Design review of a minibinder against HypA

The target was the bacterial hydrogenase maturation nickel metallochaperone HypA.

Target sequence: MHESAMMKNLVRQIDDVATREGAKSVVSISVWLGALSHFTPEHFVEHFREDAKGSLAEGAEVKFEVSNDTQDPKAQDAVLVAVEVSED

Starting minibinder: MVISFSPENGEEIYKKLRESMNREEVREILRKYGDPEPYIIAKRSKGKIYPRIPFSPDLSDEDFEKIKEEILKLLQ

Computed backbone of the complex, before any changes:
């Protein structure tokens, strides 16, 4: 439940960014995965691609940095680090 | 309020920002100022990348300038 709602909010946020930038597409996003986030890169991509269908985020590459630090204050989170868009 | 960077070294700046923005030093600074959760927006246009870091309009001008100063230190 939270993972699905979080992903939908994330995709909407990215789509809004691309729209405000006047971009034609989202090239990539960069995500930091906390050690306790309950996502693997593969699991994240599967959900992201499904939710991004029909939006400017469709087809974006997802780049990951995966933390092993369970004591990190954001260890339970998946954190958006960057959105790369293109007007080309 | 937005931190904007020169496109002349946009690829290098974008890489440094991606590597730096989740460091504990930066997150500690952000927590002092209401814990905004900024992310980098990089627009690709005609072979160049234009990195920017927008911040919430709720952030005061004074707090924004303090955050900006700390982020710029990380790049040099």
């Amino acid at each position: 439940m939270h993972e699905s709602a979080m992903m939908k909010n994330l995709v909407r946020q990215i789509d809004d960014v691309a729209t405000r930038e006047g971009a034609k597409s989202v090239v990539s996003i960069s995500v930091w995965l906390g050690a306790l986030s309950h996502f693997t890169p593969e699991h994240f991509v599967e959900h992201f691609r499904e939710d991004a269908k029909g939006s400017l985020a469709e087809g974006a590459e997802v780049k990951f940095e995966v933390s092993n630090d369970t004591q990190d204050p954001k260890a339970q989170d998946a954190v958006l680090v960057a959105v790369e868009v293109s007007e080309d | 309020m937005v931190i904007s960077f020169s496109p002349e070294n946009g690829e290098e700046i974008y890489k440094k920002l991606r590597e730096s923005m989740n460091r504990e030093e930066v997150r500690e600074i952000l927590r002092k100022y209401g814990d905004p959760e900024p992310y980098i927006i990089a627009k690709r246009s005609k072979g160049k990348i234009y990195p920017r870091i927008p911040f919430s309009p709720d952030l005061s001008d004074e707090d924004f300038e303090k955050i900006k100063e700390e982020i710029l230190k990380l790049l040099q």

All structures were computed rather than measured, as was every verdict on whether a mutation strengthened, weakened or maintained binding.

The first candidate combined I41→A and A42→I in the binder's second strand and scored below the starting design. I41 had rested against the target's helical V17 and E21, which alanine only grazed. I42 kept the backbone hydrogen bonds to the target's V83 and V85 and the contact with its E84. Lost packing at 41 or extra bulk at 42 could have been responsible.

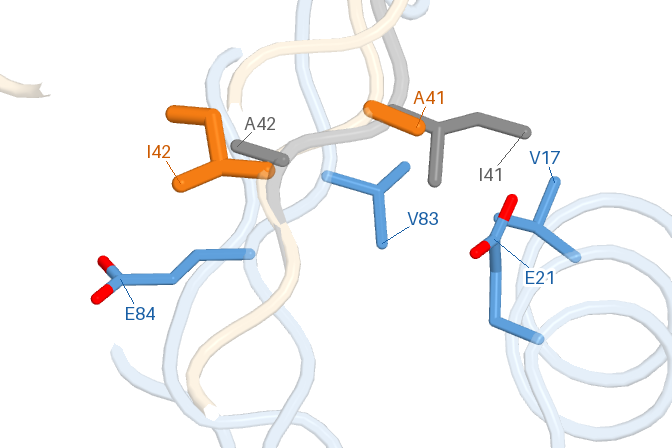
I41→A and A42→I near the target's V17, E21, V83 and E84, with old side chains gray, new ones orange and target residues blue. The close-ups each come from a single predicted structure, whose polar contacts are dashed; a bond that most other predictions lack is treated as absent in the text.

E28→K, in the binder's second helix, scored level with the starting design. Neither side chain made a lasting contact with the target, which probably explains why reversing the charge mattered so little.

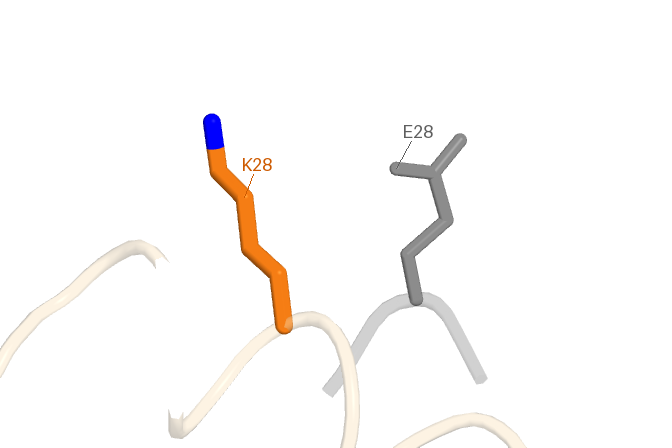
E28→K, with no target residue near enough to be drawn.

With K46→N, in the loop after the binder's second strand, the result was essentially unchanged. Both residues hydrogen-bonded to the target's D88 through their backbone, an interaction that does not require lysine.

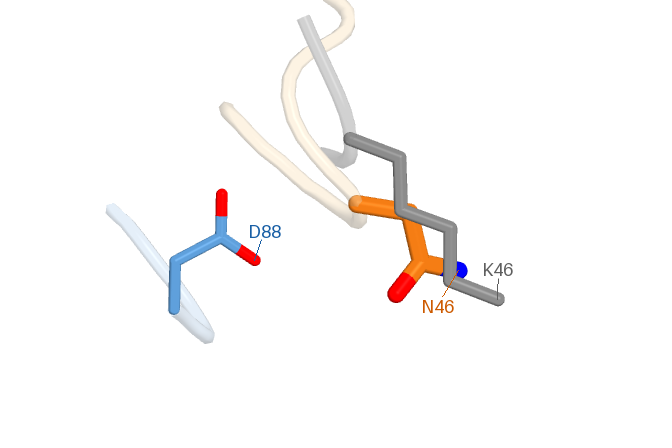
K46→N beside the target's D88.

R44→N scored far below the starting design. In the binder's second strand, R44 had formed a salt bridge with the target's E84, lain against its S86 and made backbone hydrogen bonds to its V85 and E87. The asparagine variant could not be placed reliably on the target, so its contacts were unknown. Arginine's reach and charge probably helped anchor the strand.

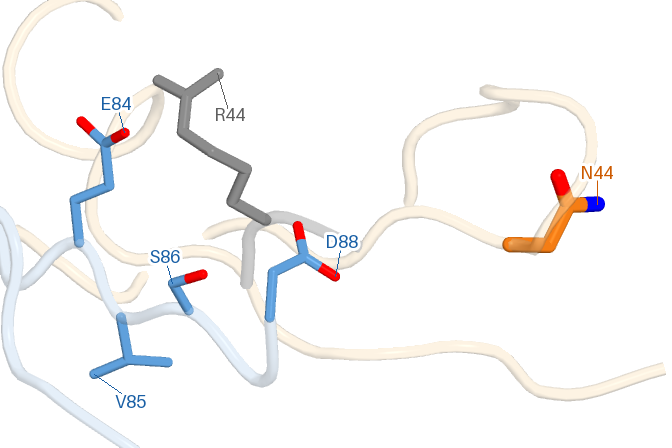
R44→N, laid onto the earlier design's pose, with the target's E84, V85, S86 and D88.

Together, Y39→W and I40→H scored far below the starting design. The binder's Y39, just before the second strand, had nestled among the target's Q13, V17, L80, V81 and V83 and hydrogen-bonded to Q13. Tryptophan kept those neighbors but lost the bond. Histidine retained the backbone bonds to the target's V81 and V83 but put a polar ring against its A82. Either change may have been costly.

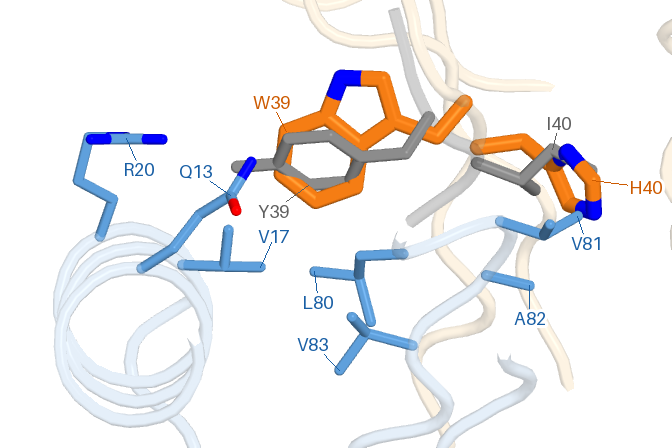
Y39→W and I40→H among the target's Q13, V17, L80, V81, A82 and V83.

The pair I41→Y and S45→K also came in far below the starting design. Tyrosine hydrogen-bonded to the target's E21 and touched its V83, but gave up V17. At the end of the same binder strand, serine's hydrogen bond to the target's E87 disappeared, and lysine merely brushed E87 and D88 despite their opposite charge. Both side chains may have been too large for their sites.

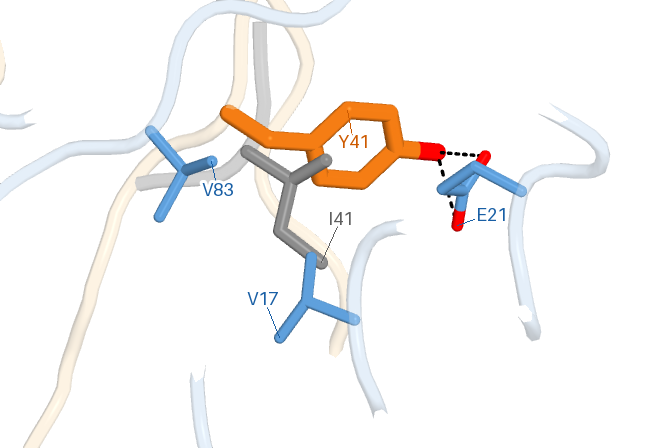
I41→Y with the target's V17, E21 and V83.

Y14→M, in the binder's first helix, made no appreciable difference. Tyrosine had leaned on the target's A82 and E84, whereas methionine found no regular partner. Those contacts seemed dispensable, although new ones, including a hydrogen bond from the binder's Y39 to the target's R20, may have compensated.

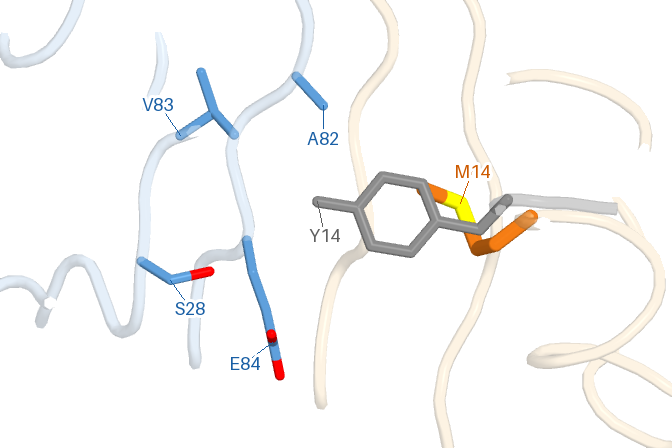
Y14→M near the target's S28, A82, V83 and E84.

A candidate carrying N22→V and R31→I scored on a par with the starting design. In the loop between the binder's first two helices, position 22 traded the target's W32 for its E65 and V81. In the second helix, R31 had only skimmed the target's P73, so little was lost when isoleucine made no lasting contact.

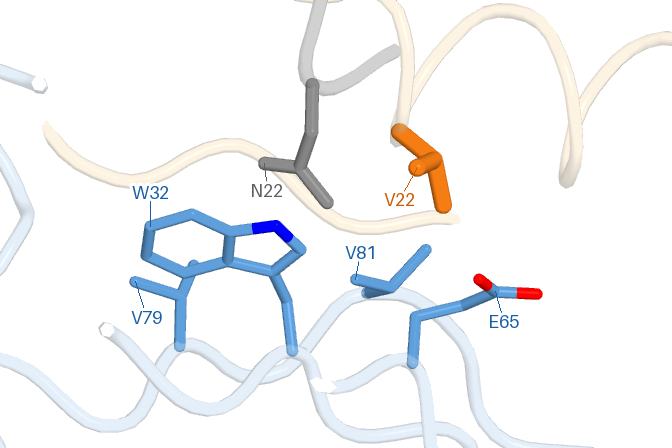
N22→V near the target's W32, E65, V79 and V81.

R52→Y, in the binder's third strand, likewise scored even with the starting design. A salt bridge to the target's E21 gave way to a hydrogen bond and close contact with the same residue, suggesting that a neutral donor could stand in for the charge.

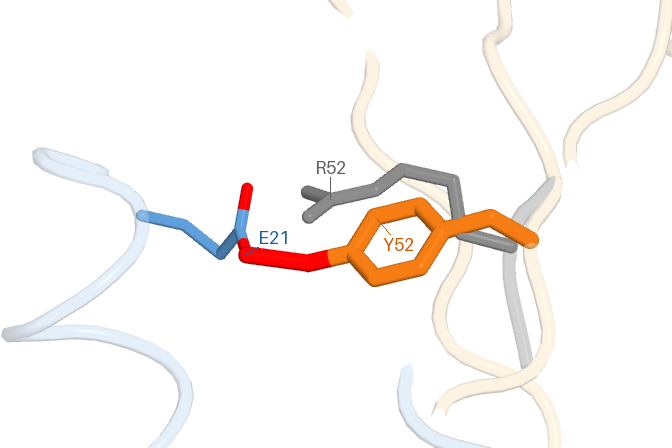
R52→Y beside the target's E21.

A42→E scored below the starting design. The binder's backbone bonds to the target's V83 and V85 survived, but the new carboxylate sat close to the target's E84. Charge repulsion was a plausible contributor, as was the added size that glutamate shared with the earlier isoleucine.

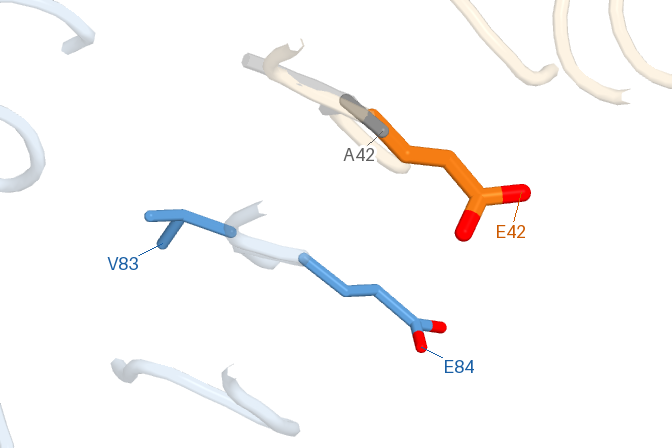
A42→E with the target's V83 and E84.

After K43→L, in the binder's second strand, the score stayed about the same. Lysine had hydrogen-bonded to the backbone of the target's E21, formed a salt bridge with its E87 and touched its V85. Leucine kept only the V85 contact. The polar links may have been worth little because water competes for them.

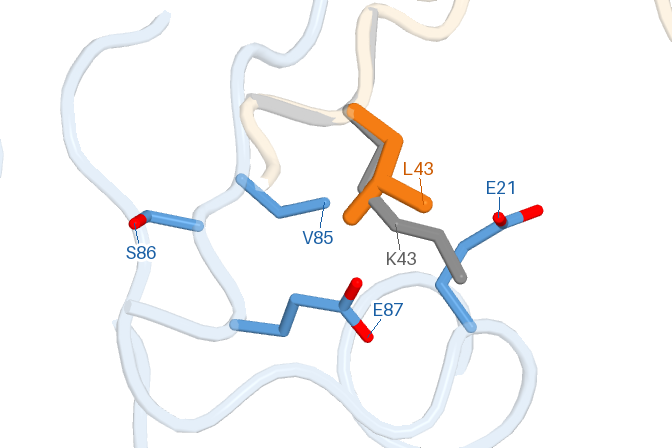
K43→L near the target's E21, V85, S86 and E87.

A42→F landed below the starting design. The ring reached the target's A82 as well as its E84, and the backbone bonds held, but the binder's R18 lost its own contact with A82. Three larger residues at 42 had now appeared in lower-scoring candidates, two of them alone, which pointed to limited room.

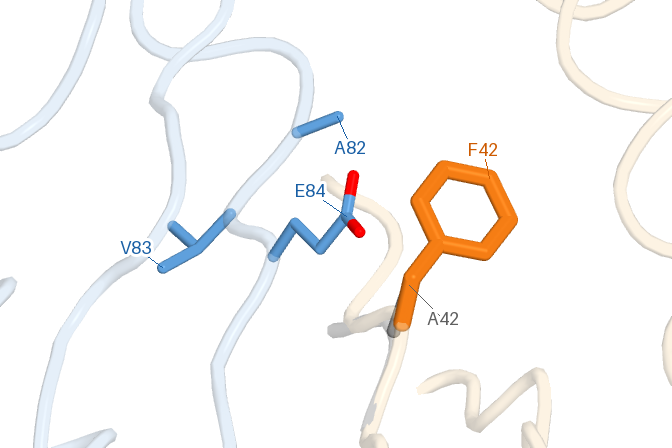
A42→F with the target's A82, V83 and E84.

I49→L, in the binder's third strand, scored above the starting design and became the best design so far. Isoleucine had scarcely reached the target's E84, while leucine settled against it, probably because it branches farther from the backbone. The binder also gained a hydrogen bond from N22 to the target's E65 and a salt bridge from E37 to the target's K74, though the latter had appeared before without benefit.

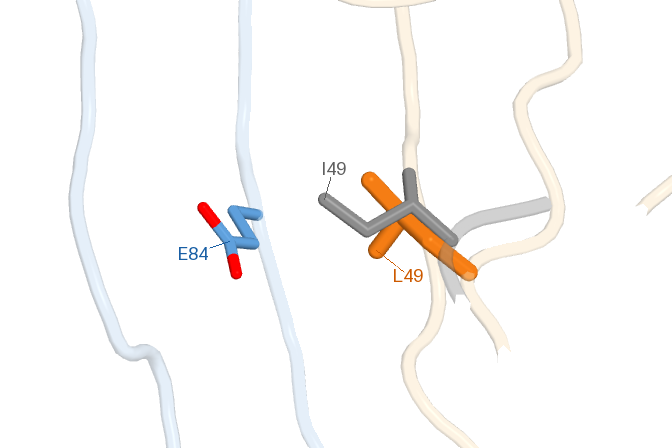
I49→L beside the target's E84.

Adding I40→T and G47→S to the L49 design gave a score below it. Threonine preserved the backbone bonds to the target's V81 and V83 but lost isoleucine's nonpolar contact with its A82. In the binder's loop, glycine's backbone bond to the target's D88 vanished, perhaps because serine restricted the turn. The two effects could not be separated.

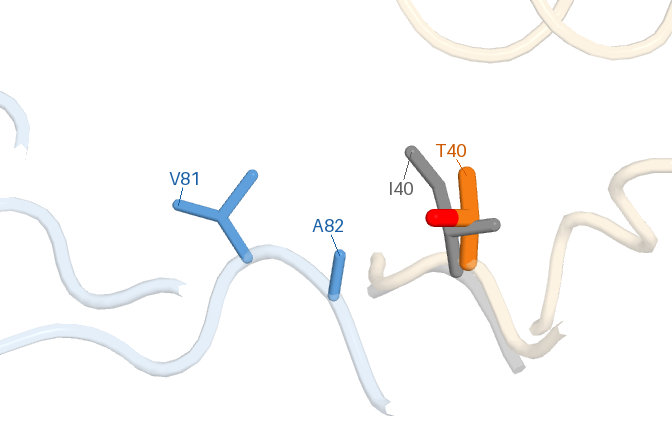
I40→T with the target's V81 and A82.

N22→P with I41→V scored above the best design so far, and both mutations were carried forward alongside L49. Proline exchanged the hydrogen bond to the target's E65 for nonpolar contact with its W32 and V81, and may have stiffened the binder's loop. Valine still touched the target's V17 and E21 despite having one carbon fewer. Neither mutation was tested alone, so the gain belonged to the pair.

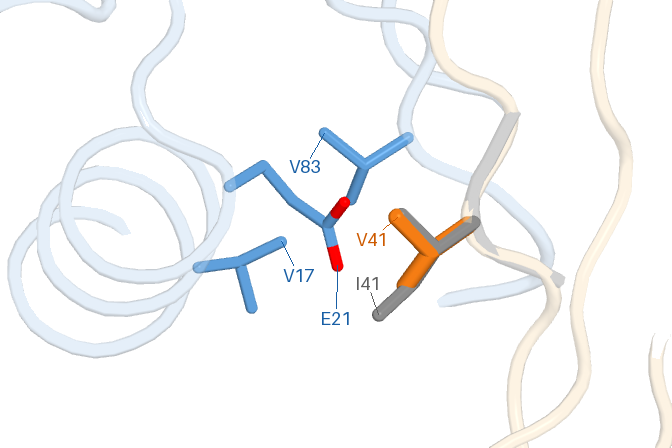
I41→V with the target's V17, E21 and V83.

R27→Q and L49→V together scored far below the new best design so far. In the binder's second helix, R27 had formed a salt bridge with the target's D72 and lain along its K74, whereas glutamine offered only a hydrogen bond to K74. Valine lost leucine's contact with the target's E84. Earlier candidates had shed the D72 bridge without penalty, so the shorter reach at 49 was a plausible but unproven cause.

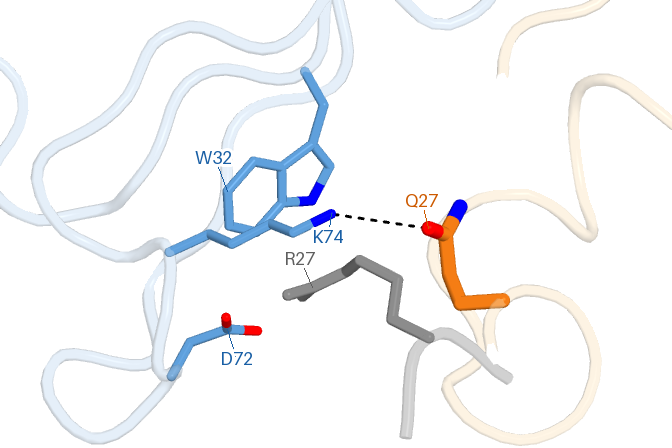
R27→Q near the target's W32, D72 and K74.

Combining E24→N with R44→K put the candidate far below the best design so far. In the binder's second helix, asparagine removed an acid from beside the target's D72 but also lost contact with its P73. Lysine reproduced R44's interactions, including the salt bridge to the target's E84. Elsewhere, the binder's Y39 lost its packing with the target's Q13, and its R27 lost the D72 bridge. These changes did not clearly explain so large a drop, though arginine's broader, multi-donor head may have mattered.

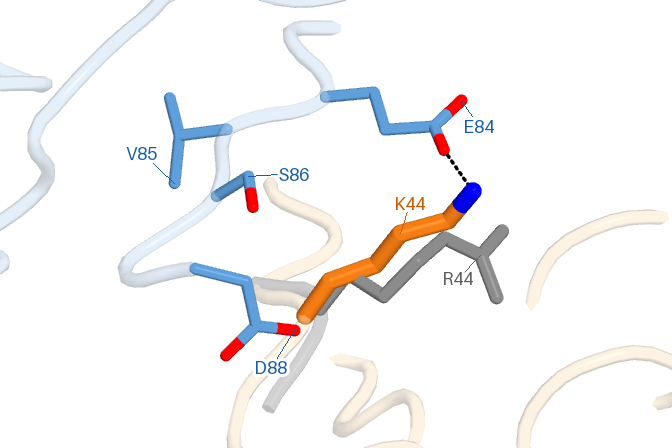
R44→K with the target's E84, V85, S86 and D88.

R27→L plus S45→T scored below the best design so far. Leucine turned to the target's V81 in place of its D72 and K74, while the binder's P22 lost both W32 and V81 on the target. Threonine kept serine's hydrogen bond to the target's E87 but not its close packing. Disturbance around the binder's loop at 22 may have contributed, although neither mutation was isolated.

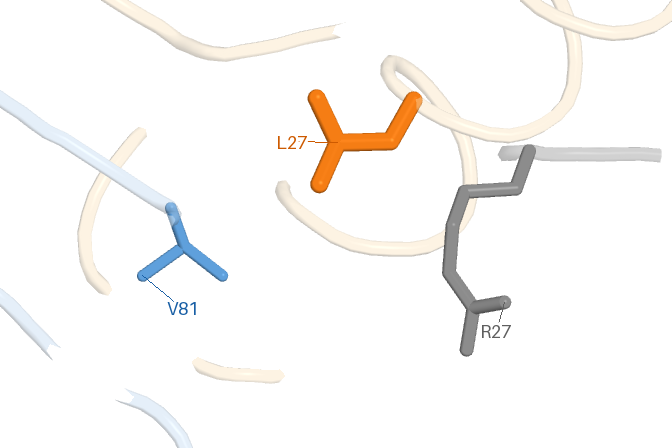
R27→L with the target's V81, the old binder laid onto the new pose.

The best design overall carried N22→P, I41→V and I49→L. It scored far above the starting design, and its interface was predicted with confidence.

Final sequence: MVISFSPENGEEIYKKLRESMPREEVREILRKYGDPEPYIVAKRSKGKLYPRIPFSPDLSDEDFEKIKEEILKLLQ

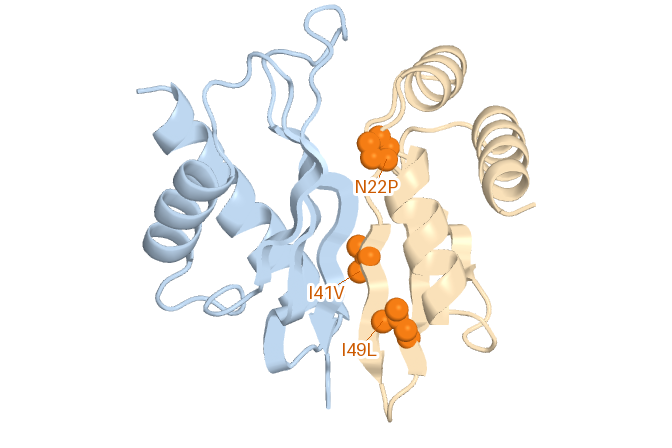
The whole final complex, with the target pale blue, the binder pale orange and side chains that differ from the start shown as orange spheres.

The predictions favored a binder whose second strand paired with the target's V81, V83, V85 and E87 through the backbone at positions 40, 42 and 44. That pairing persisted in many lower-scoring candidates, so the side chains mattered too. Single mutations gave the clearest guidance on the binder: a small alanine at 42, a long, positive arginine at 44 facing the target's E84, and leucine at 49 reaching that same glutamate.

On the weaker evidence of paired mutations, the predictions also favored the binder's Y39 for packing and hydrogen bonding at the target's Q13, a nonpolar I40 over the target's A82, and valine or isoleucine at 41 against the target's V17 and E21. The same applied to the binder's P22 against the target's W32 and V81, its R27 near the target's D72, its small S45 at the target's E87, and its flexible G47 by the target's D88. Binder positions 14, 28, 43, 46 and 52 each tolerated the one substitution tried. The choices to avoid for predicted binding were bulk or negative charge at 42 and replacement of R44, and more tentatively a polar residue at 40, a very small or aromatic one at 41, or a shorter one at 49.